Scientist: The target is the probable GTP-binding protein EngB from Lactiplantibacillus plantarum: MEVHNVELVMSAVAPSQYPTTGFPEIGLAGRSNVGKSSLINVLINRNSYARTSSQPGKTQTLNFYKVEDQLYFVDVPGYGYAKVSKKEREKWGQMIETYLTSRETLRGVVILVDARHAPTKDDVAMYEWMRYYEMPLLVVATKSDKIPRGKWNKQESLIKKTLNFQAEDDFIAFSAKTKEGKDAVWQWIEAHTVGGN

The starting binder is a nanobody: QVQLQESGGGLVQAGGSLRLSCAASGTIYTIVAAGWYRQAPGKERELVAGIGPRGSTNYADSVKGRFTISRDNAKNTVYLQMNSLKPEDTAVYYCAVENGSLASGLTIEYYWGQGTQVTVSS

Backbone model:
């Protein structure tokens, strides 16, 4: 999709704050600093439009980006904070679980992992929960430009084995630096927002 | 721990209807999925109807169009409406639920009821 118009329209912690337009939604999830904002900015042809870092201690929200008056990208707050309290983790989990189970316009989720490393335990748990919720899933391995091309097949195999990756799900290598994978990610998004179930 | 109480079974004439209920109690976080299974004498237990985390339903081919699974989250109760019953539907019916919560960090745990007899006379 060529993108000319994007608008951050909602920050939500509860269903009463979700958009009412009926547009399809694609969730974007990943641990903090995995490159989620960079992916959003590449997809929408912007340099820094997707939010700057929130200050520590700020309430975590779902952020809805309306794209071309056709769909939303939903920025899911990062998981896997090094020093979060049990109460904060439970609050985050409740917000995400409510969104995943109650939102009928949610058509799929992109789970971002860092291509340089094996997925973390939090990445694996997120993938398993998204599979359990019966979401169409795309795994995006970010920062792919940091992996020498001769080592890519081994790194992809490591990521897939660690996730127990399922054949019916999709996997795309992505680099915000080179734009590798941009068109493939858009193709997946369009297939699930236009031609989805 | 979660305890499941099935009710609504019994003897019914062919062509009749029954509504099974499965009430969950105990330490419930979220019933994320549920199902009804049945076991006729001498046969293996089989899935009859399931309802998933997002409300998707699935049915055994032998009951499609006749049975409807539903749930009431406020009561932690799962239902099976059984219409146009046939003698081949005679079995012990078991409720199963999957209890878990992403919010609490708990893994999904599976619980079974003790079963309720459904007998369909010809």
């Amino acid at each position: 999709m060529e993108v000319h118009n994007v608008e951050l329209v909602m920050s939500a912690v509860a269903p009463s704050q979700y958009p009412t337009t009926g547009f399809p939604e694609i969730g974007l999830a990943g641990r903090s600093n995995v490159g989620k904002s960079s992916l959003i900015n590449v997809l929408i042809n912007r340099n820094s439009y997707a939010r700057t870092s929130s200050q520590p201690g700020k309430t975590q929200t779902l952020n809805f980006y309306k794209v071309e008056d056709q769909l939303y990208f939903v920025d899911v707050p990062g998981y896997g904070y090094a020093k979060v309290s049990k109460k904060e983790r439970e609050k985050w989990g409740q917000m995400i679980e409510t969104y995943l189970t109650s939102r009928e316009t949610l058509r799929g989720v992109v789970i971002l992992v860092d291509a340089r490393h094996a997925p973390t335990k939090d990445d694996v748990a997120m993938y398993e929960w998204m599979r359990y919720y019966e979401m169409p899933l795309l795994v995006v391995a970010t920062k792919s430009d940091k992996i020498p091309r001769g080592k890519w097949n081994k790194q992809e195999s490591l990521i897939k084995k660690t996730l127990n990756f399922q054949a019916e799900d999709d996997f795309i290598a992505f680099s915000a630096k080179t734009k590798e994978g941009k068109d493939a990610v858009w193709q997946w998004i369009e297939a699930h927002t236009v031609g989805g179930n | 721990q979660v305890q499941l109480q099935e009710s609504g079974g019994g003897l019914v004439q062919a062509g009749g209807s029954l509504r099974l209920s499965c009430a969950a109690s105990g330490t419930i976080y979220t019933i994320v999925a549920a199902g009804w299974y049945r076991q006729a004498p001498g046969k293996e237990r089989e899935l009859v109807a399931g309802i998933g985390p997002r409300g998707s339903t699935n049915y055994a081919d032998s009951v499609k169009g006749r049975f409807t699974i539903s749930r009431d989250n406020a009561k932690n109760t799962v239902y099976l409406q059984m219409n146009s019953l046939k003698p081949e539907d005679t079995a012990v019916y078991y409720c199963a639920v999957e209890n878990g919560s992403l919010a609490s960090g708990l893994t999904i745990e599976y619980y079974w009821g003790q079963g309720t007899q459904v007998t369909v006379s010809s």

What is the site like?

Colleague: Numbering runs sequentially along each chain, not by an antibody scheme. The site is mostly helical, with acidic E90 and E97, polar Q94 and T101, and aromatic W92, W129, Y132 and Y133. Target loops add residues such as R103, L106 and E134. All structures and effects on binding are computed, not measured.

Scientist: What happens with G52R and S56R in the binder's CDR2, plus S104P in CDR3?

Colleague: The mutant ranks higher than the start, and all three substitutions carry forward. The start has no reliable pose, whereas now both arginines form salt bridges with target E134, and the proline rests against target A125 and W129. Pairing charges and covering a nonpolar patch could both help, but their shares can't be separated.

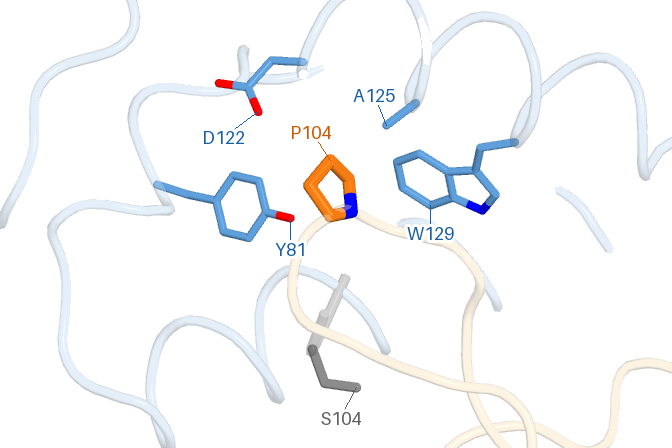
S104P near target Y81, D122, A125 and W129, with the old binder laid onto the new pose, the old side chain gray, the new one orange and target residues blue. The close-ups each come from a single predicted structure, whose polar contacts are dashed; the description keeps to bonds found in a majority of the models.

Scientist: And R54F in CDR2, with S101N and P104V in CDR3?

Colleague: That ranks far lower than the best design so far. Binder R54 hydrogen-bonds to the backbone of target L100, R103 and L106, which a phenylalanine side chain cannot do. Binder S101, bonded to target E97, and the proline change too, so the blame is uncertain. The model can no longer place the nanobody reliably.

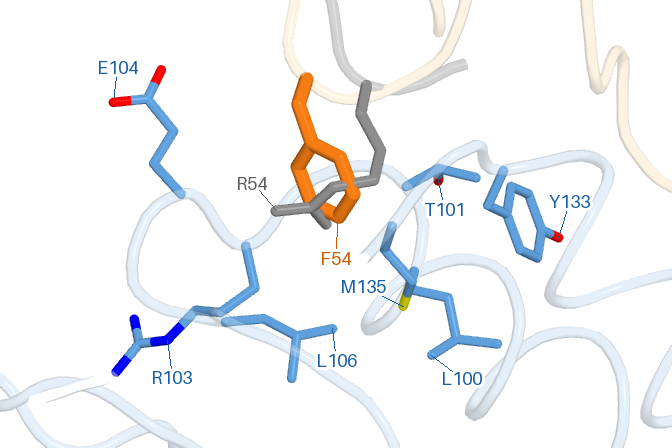
R54F beside target L100, R103, L106, Y133 and M135.

Scientist: How about R54Y with A103W in CDR3?

Colleague: Binding is predicted to be much weaker, with no dependable pose. Tyrosine's single hydroxyl probably can't reproduce arginine's spread of hydrogen bonds. Binder A103 nestles against target W92 and W129, where another tryptophan may not fit.

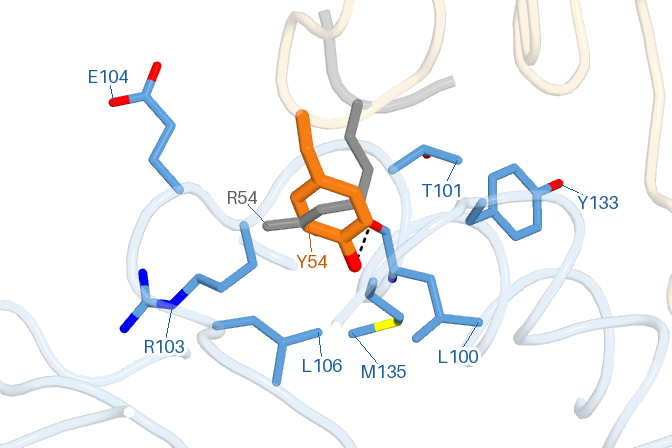
R54Y beside target L100, R103, L106 and Y133.

Scientist: What does L106W do in the binder's CDR3?

Colleague: It ranks lower. The leucine lies against target E90, and tryptophan reaches R89 as well. However, binder A103 loses target W92, and binder R54 loses its packing on the target's own L106. The larger ring may gain its contact by unseating other residues.

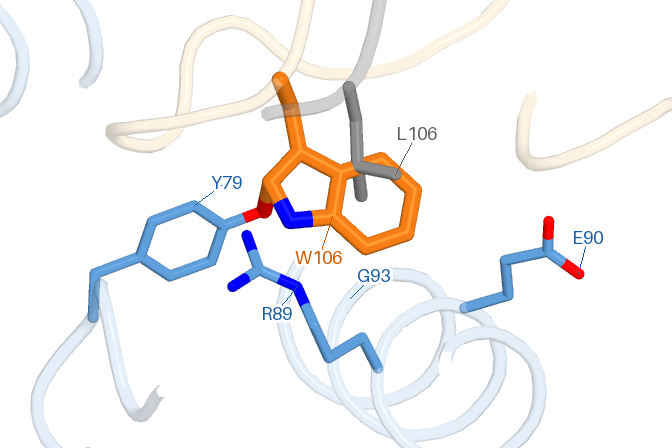
L106W with target Y79, R89, E90 and G93.

Scientist: And T30Y in CDR1?

Colleague: By the model, this mutant is less likely to bind. Threonine touches target E97, while tyrosine also covers T98 and T101 and hydrogen-bonds to the latter. Binder P104 gains target Y79, though R54 again stops packing against target L106. These contacts don't clearly explain the drop.

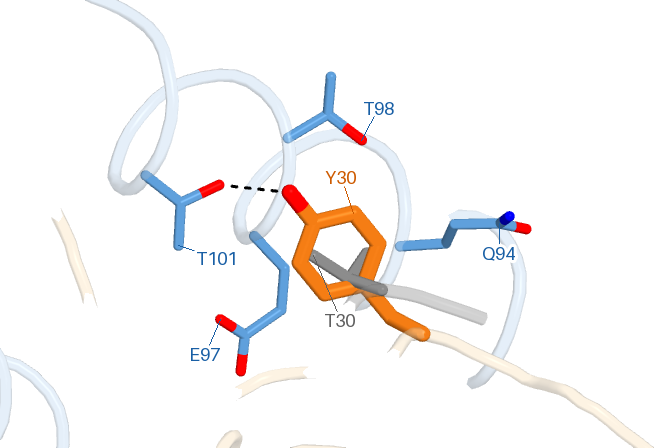
T30Y with target Q94, E97, T98 and T101.

Scientist: What about A103G with P104D?

Colleague: The pair ranks lower. Alanine and proline together cover target W92, A125 and W129, but neither replacement keeps a steady contact. The pose shifts, and binder Y29 leaves target E90 and Q94. Glycine may loosen the loop, and aspartate's charge probably suits this nonpolar patch poorly.

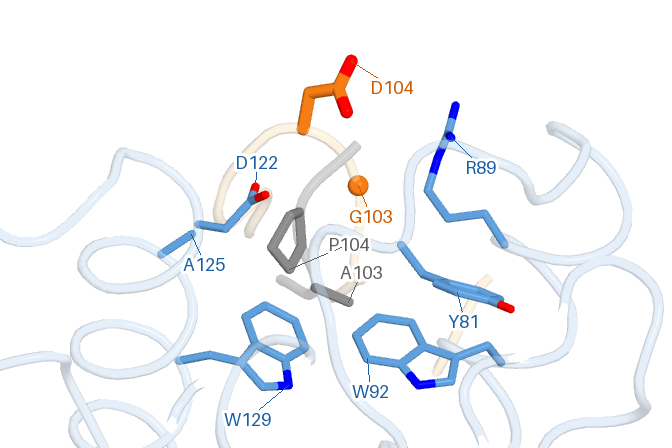
P104D and A103G near target W92, D122, A125 and W129.

Scientist: Suppose CDR3 takes L102G and P104R?

Colleague: Predicted binding weakens. Binder L102 lies across target W129 and Y132, and glycine trades that for a backbone hydrogen bond to target E97. The arginine finds no lasting partner. Uncovering the aromatic surface plausibly costs more than the new contacts repay.

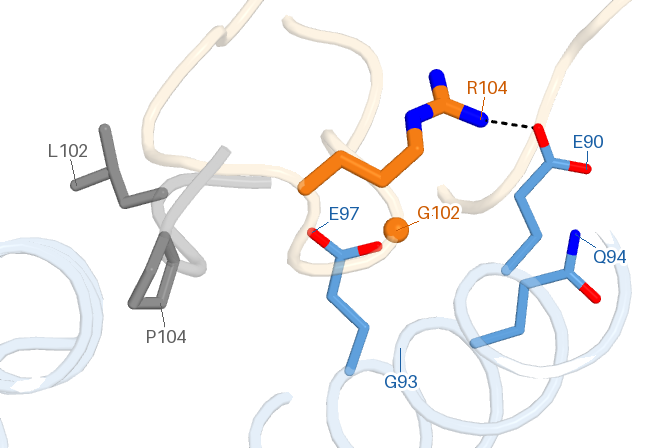
L102G and P104R with target E90, G93, Q94 and E97, the old binder laid onto the new pose.

Scientist: How do Y29V in CDR1 and E98D in CDR3 fare?

Colleague: They rank lower. Valine loses the tyrosine's packing against target E90 and its backbone bond to Q94, while the shorter aspartate preserves glutamate's hydrogen bond to target Y132. That points toward position 29, although neither substitution is tested alone.

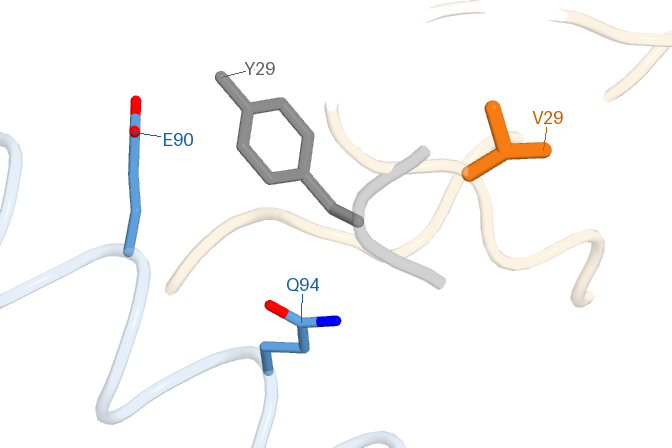
Y29V near target E90 and Q94.

Scientist: What if R54F is paired with L102G?

Colleague: The mutant is less likely to bind, by the model, and its pose is uncertain. Phenylalanine cannot supply arginine's hydrogen bonds to the backbone of target L100, R103 and L106, and glycine has no side chain to lay across target W129 and Y132. Either loss could matter, and each substitution also appears in an earlier mutant that ranks lower.

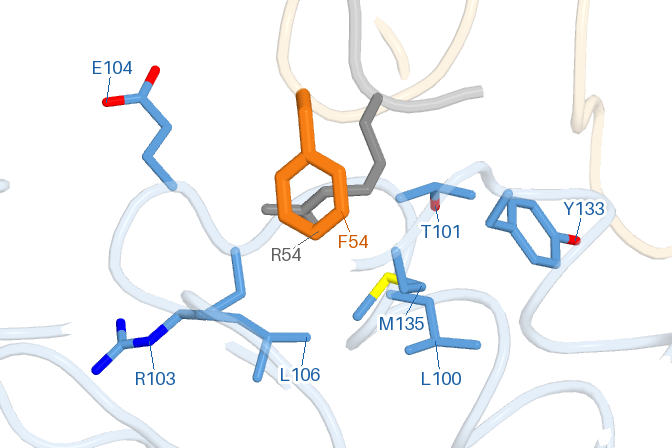
R54F beside target L100, R103, L106, Y133 and M135.

Scientist: What does V32N do in CDR1?

Colleague: This mutant is predicted to bind more tightly and becomes the best design so far. Asparagine keeps valine's contact with target Y132, and its amide adds a hydrogen bond to target E97. The backbone of binder L102 bonds to E97 too. Those gains may outweigh binder T30 leaving E97 and P104 leaving target W129.

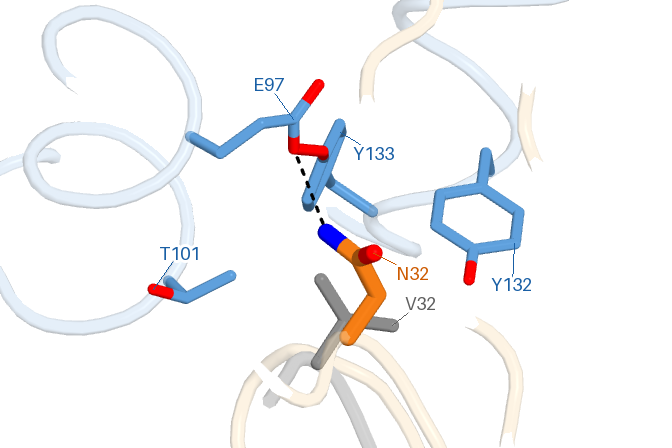
V32N among target E97, T101, Y132 and Y133.

Scientist: And Y29H together with L106W?

Colleague: That ranks lower, so neither is kept. Position 29 has no stable contact here as either residue. Binder L106 sits against target R89 and E90, but tryptophan only grazes E90, and binder L102 loses its bond to target E97. This fits the earlier result for L106W alone.

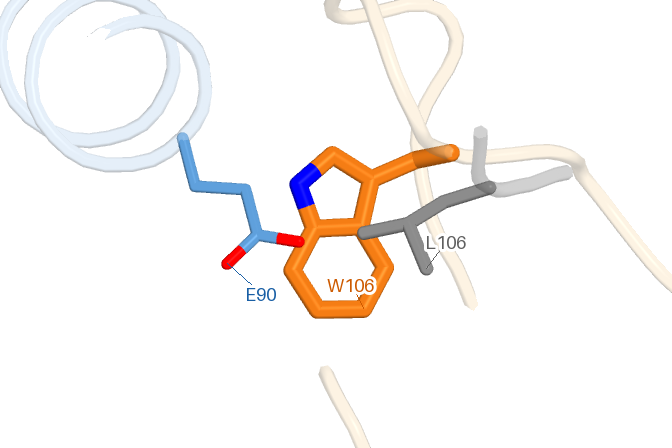
L106W near target E90, the old binder laid onto the new pose.

Scientist: What about Y29H together with N32L?

Colleague: It ranks higher, and both carry forward. Histidine hydrogen-bonds to the backbone of target E90, lies against Q94 and bonds to Q94 through its own backbone. Leucine gives up asparagine's bond to target E97 but stays on Y132, so that bond appears dispensable here. Binder R52 also gains a bond to the Y132 backbone, and P104 regains target W129. Either substitution could be responsible.

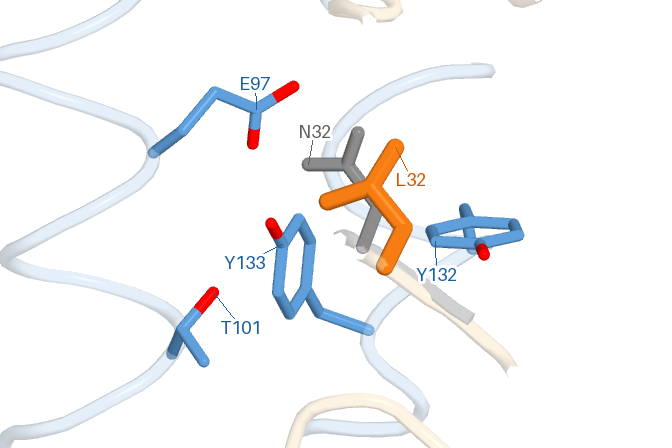
N32L among target E97, T101, Y132 and Y133.

Scientist: How does L102I compare?

Colleague: The model expects weaker binding. Both isomers touch target W129 and Y132 and make the backbone bond to E97, so the contacts offer no explanation. Isoleucine branches closer to the backbone, which might suit the loop less well.

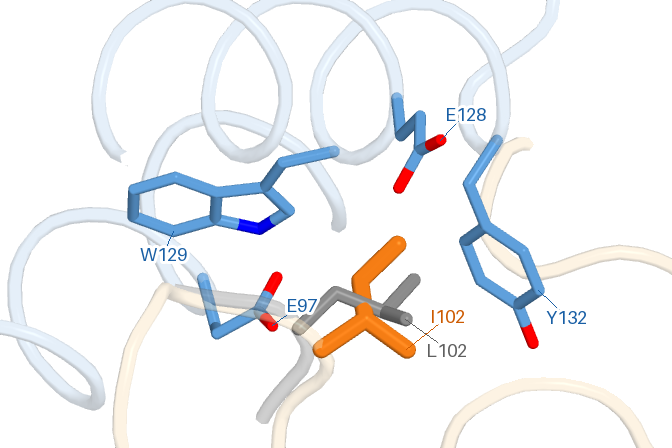
L102I with target E97, E128, W129 and Y132.

Scientist: And T30A, E98L and L106E together?

Colleague: The mutant is far less likely to bind, by the model, and has no convincing pose. Alanine trims a side chain that touches target E97, and leucine cannot make binder E98's hydrogen bond to target Y132. Glutamate at binder position 106 would bring a negative charge next to target E90. Any of these could contribute.

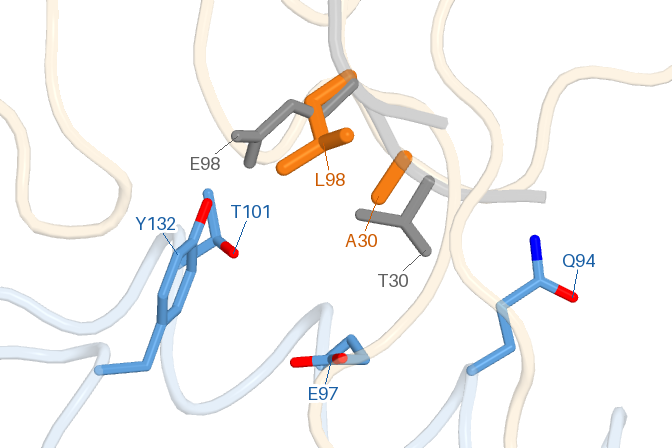
E98L and T30A near target Q94, E97, T101 and Y132, the mutant laid onto the earlier design's pose.

Scientist: What happens with T30S and L106I?

Colleague: They rank far lower. Serine still touches target E97 and isoleucine still touches E90, but binder L102 loses its backbone bond to E97, and A103 parts from target W92. Even these conservative substitutions may disturb how CDR3 sits, though the contacts hardly explain so large a fall.

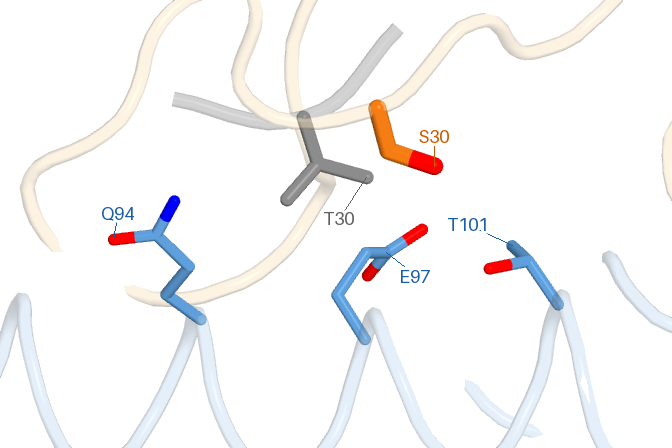
T30S with target Q94, E97 and T101.

Scientist: How about I28T and T30I in CDR1?

Colleague: Predicted binding is tighter, making this the best design so far. Binder I28 only brushes target Q94, whereas threonine hydrogen-bonds to it through both side chain and backbone, as binder H29 gives up its own backbone bond there. Position 30 moves from target E97 to T101. A hydroxyl suits glutamine's amide, and isoleucine may suit threonine's methyl group, but the credit can't be divided.

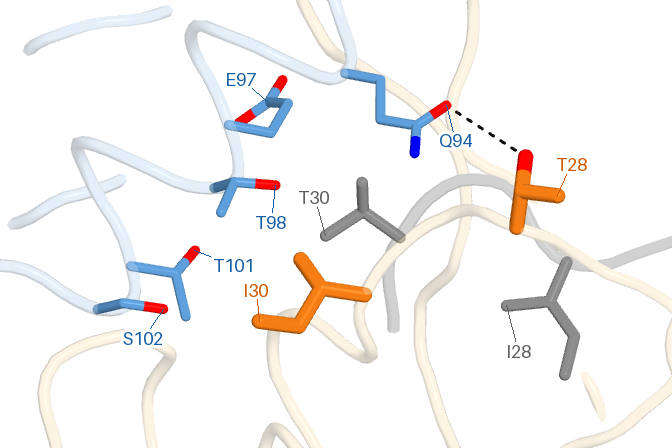
T30I and I28T with target Q94, E97, T98 and T101.

Scientist: And A103H with L106W?

Colleague: That mutant ranks far lower. Histidine loses alanine's hold on target W92 and W129, while tryptophan sits on W129 instead of the leucine's partners, R89 and E90. Binder S101 loses target E97, and A33 loses its backbone bond to target Y132. The added bulk seems to rearrange CDR3.

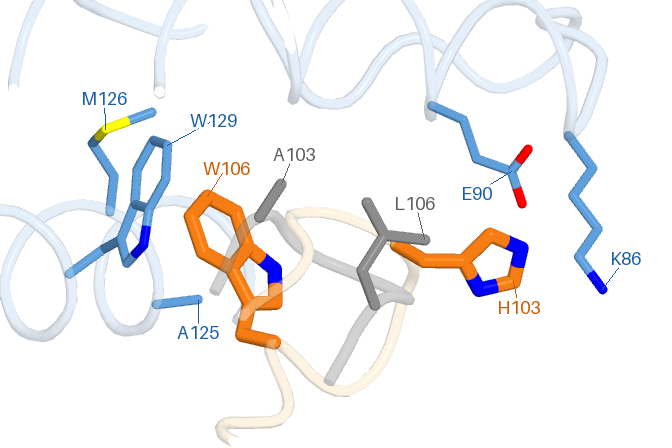
L106W and A103H near target K86, E90, A125 and W129, the old binder laid onto the new pose.

Scientist: What about L102F, A103H and L106W together?

Colleague: They are predicted to bind more weakly than the best design so far. Phenylalanine touches target G93 and W129 but lacks the leucine's contacts with Y132 and E97. Histidine meets target K86 instead of the tryptophans, and the new W106 lies on target W129 and Y132. Binder A33 and R52 lose their bonds to Y132, suggesting that the larger rings displace useful contacts.

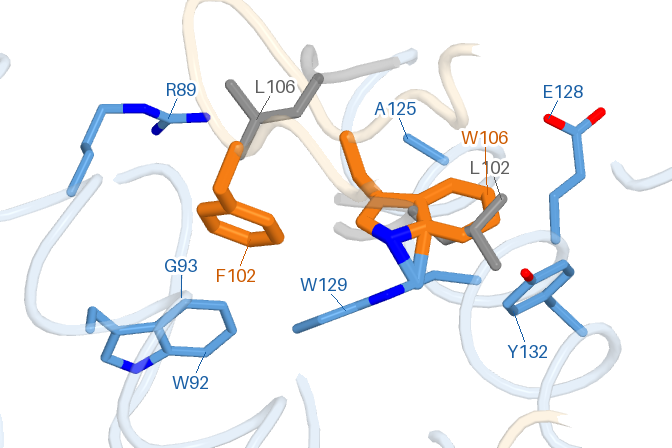
L102F and L106W near target W92, G93, W129 and Y132, the old binder laid onto the new pose.

Scientist: Which design comes out best overall?

Colleague: The one carrying I28T, Y29H, T30I, V32L, G52R, S56R and S104P: QVQLQESGGGLVQAGGSLRLSCAASGTTHIILAAGWYRQAPGKERELVAGIRPRGRTNYADSVKGRFTISRDNAKNTVYLQMNSLKPEDTAVYYCAVENGSLAPGLTIEYYWGQGTQVTVSS

It ranks far higher than the start, with moderate confidence in its predicted interface.

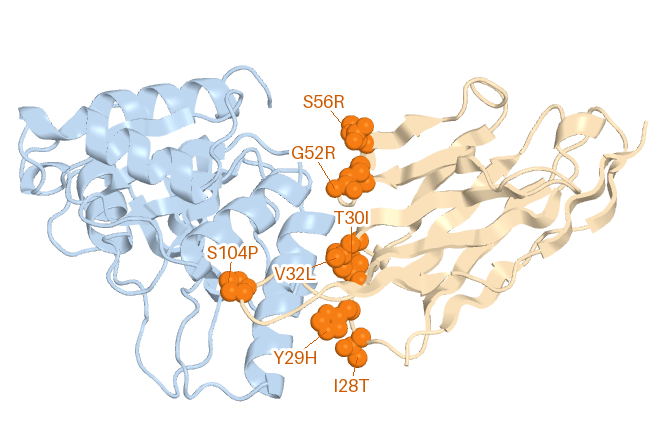
The whole final complex, with the target pale blue, the binder pale orange and side chains that differ from the start as orange spheres.

Scientist: So what does this target want from a binder?

Colleague: In CDR2, the predictions favor arginines at 52 and 56 to pair with target E134, and at 54 to bond to the target's backbone. In CDR3, they favor L102, a small A103 and P104 over the aromatic patch around target W129, with S101 bonding to target E97, E98 to target Y132, and leucine at 106 beside target R89 and E90. In CDR1, they favor polar T28 and H29 at target Q94, and aliphatic I30 and L32 against target T101 and Y132. Many of these preferences rest on combined substitutions, so they are tentative for any one position.

The predictions argue against aromatics at binder position 54, tyrosine at 30, tryptophan at 106, bulk at 103, glycine at 102 or 103, and charge at 104. Even isoleucine for leucine at 102 ranks lower, so preserving the fit of CDR3 appears more useful than adding larger side chains.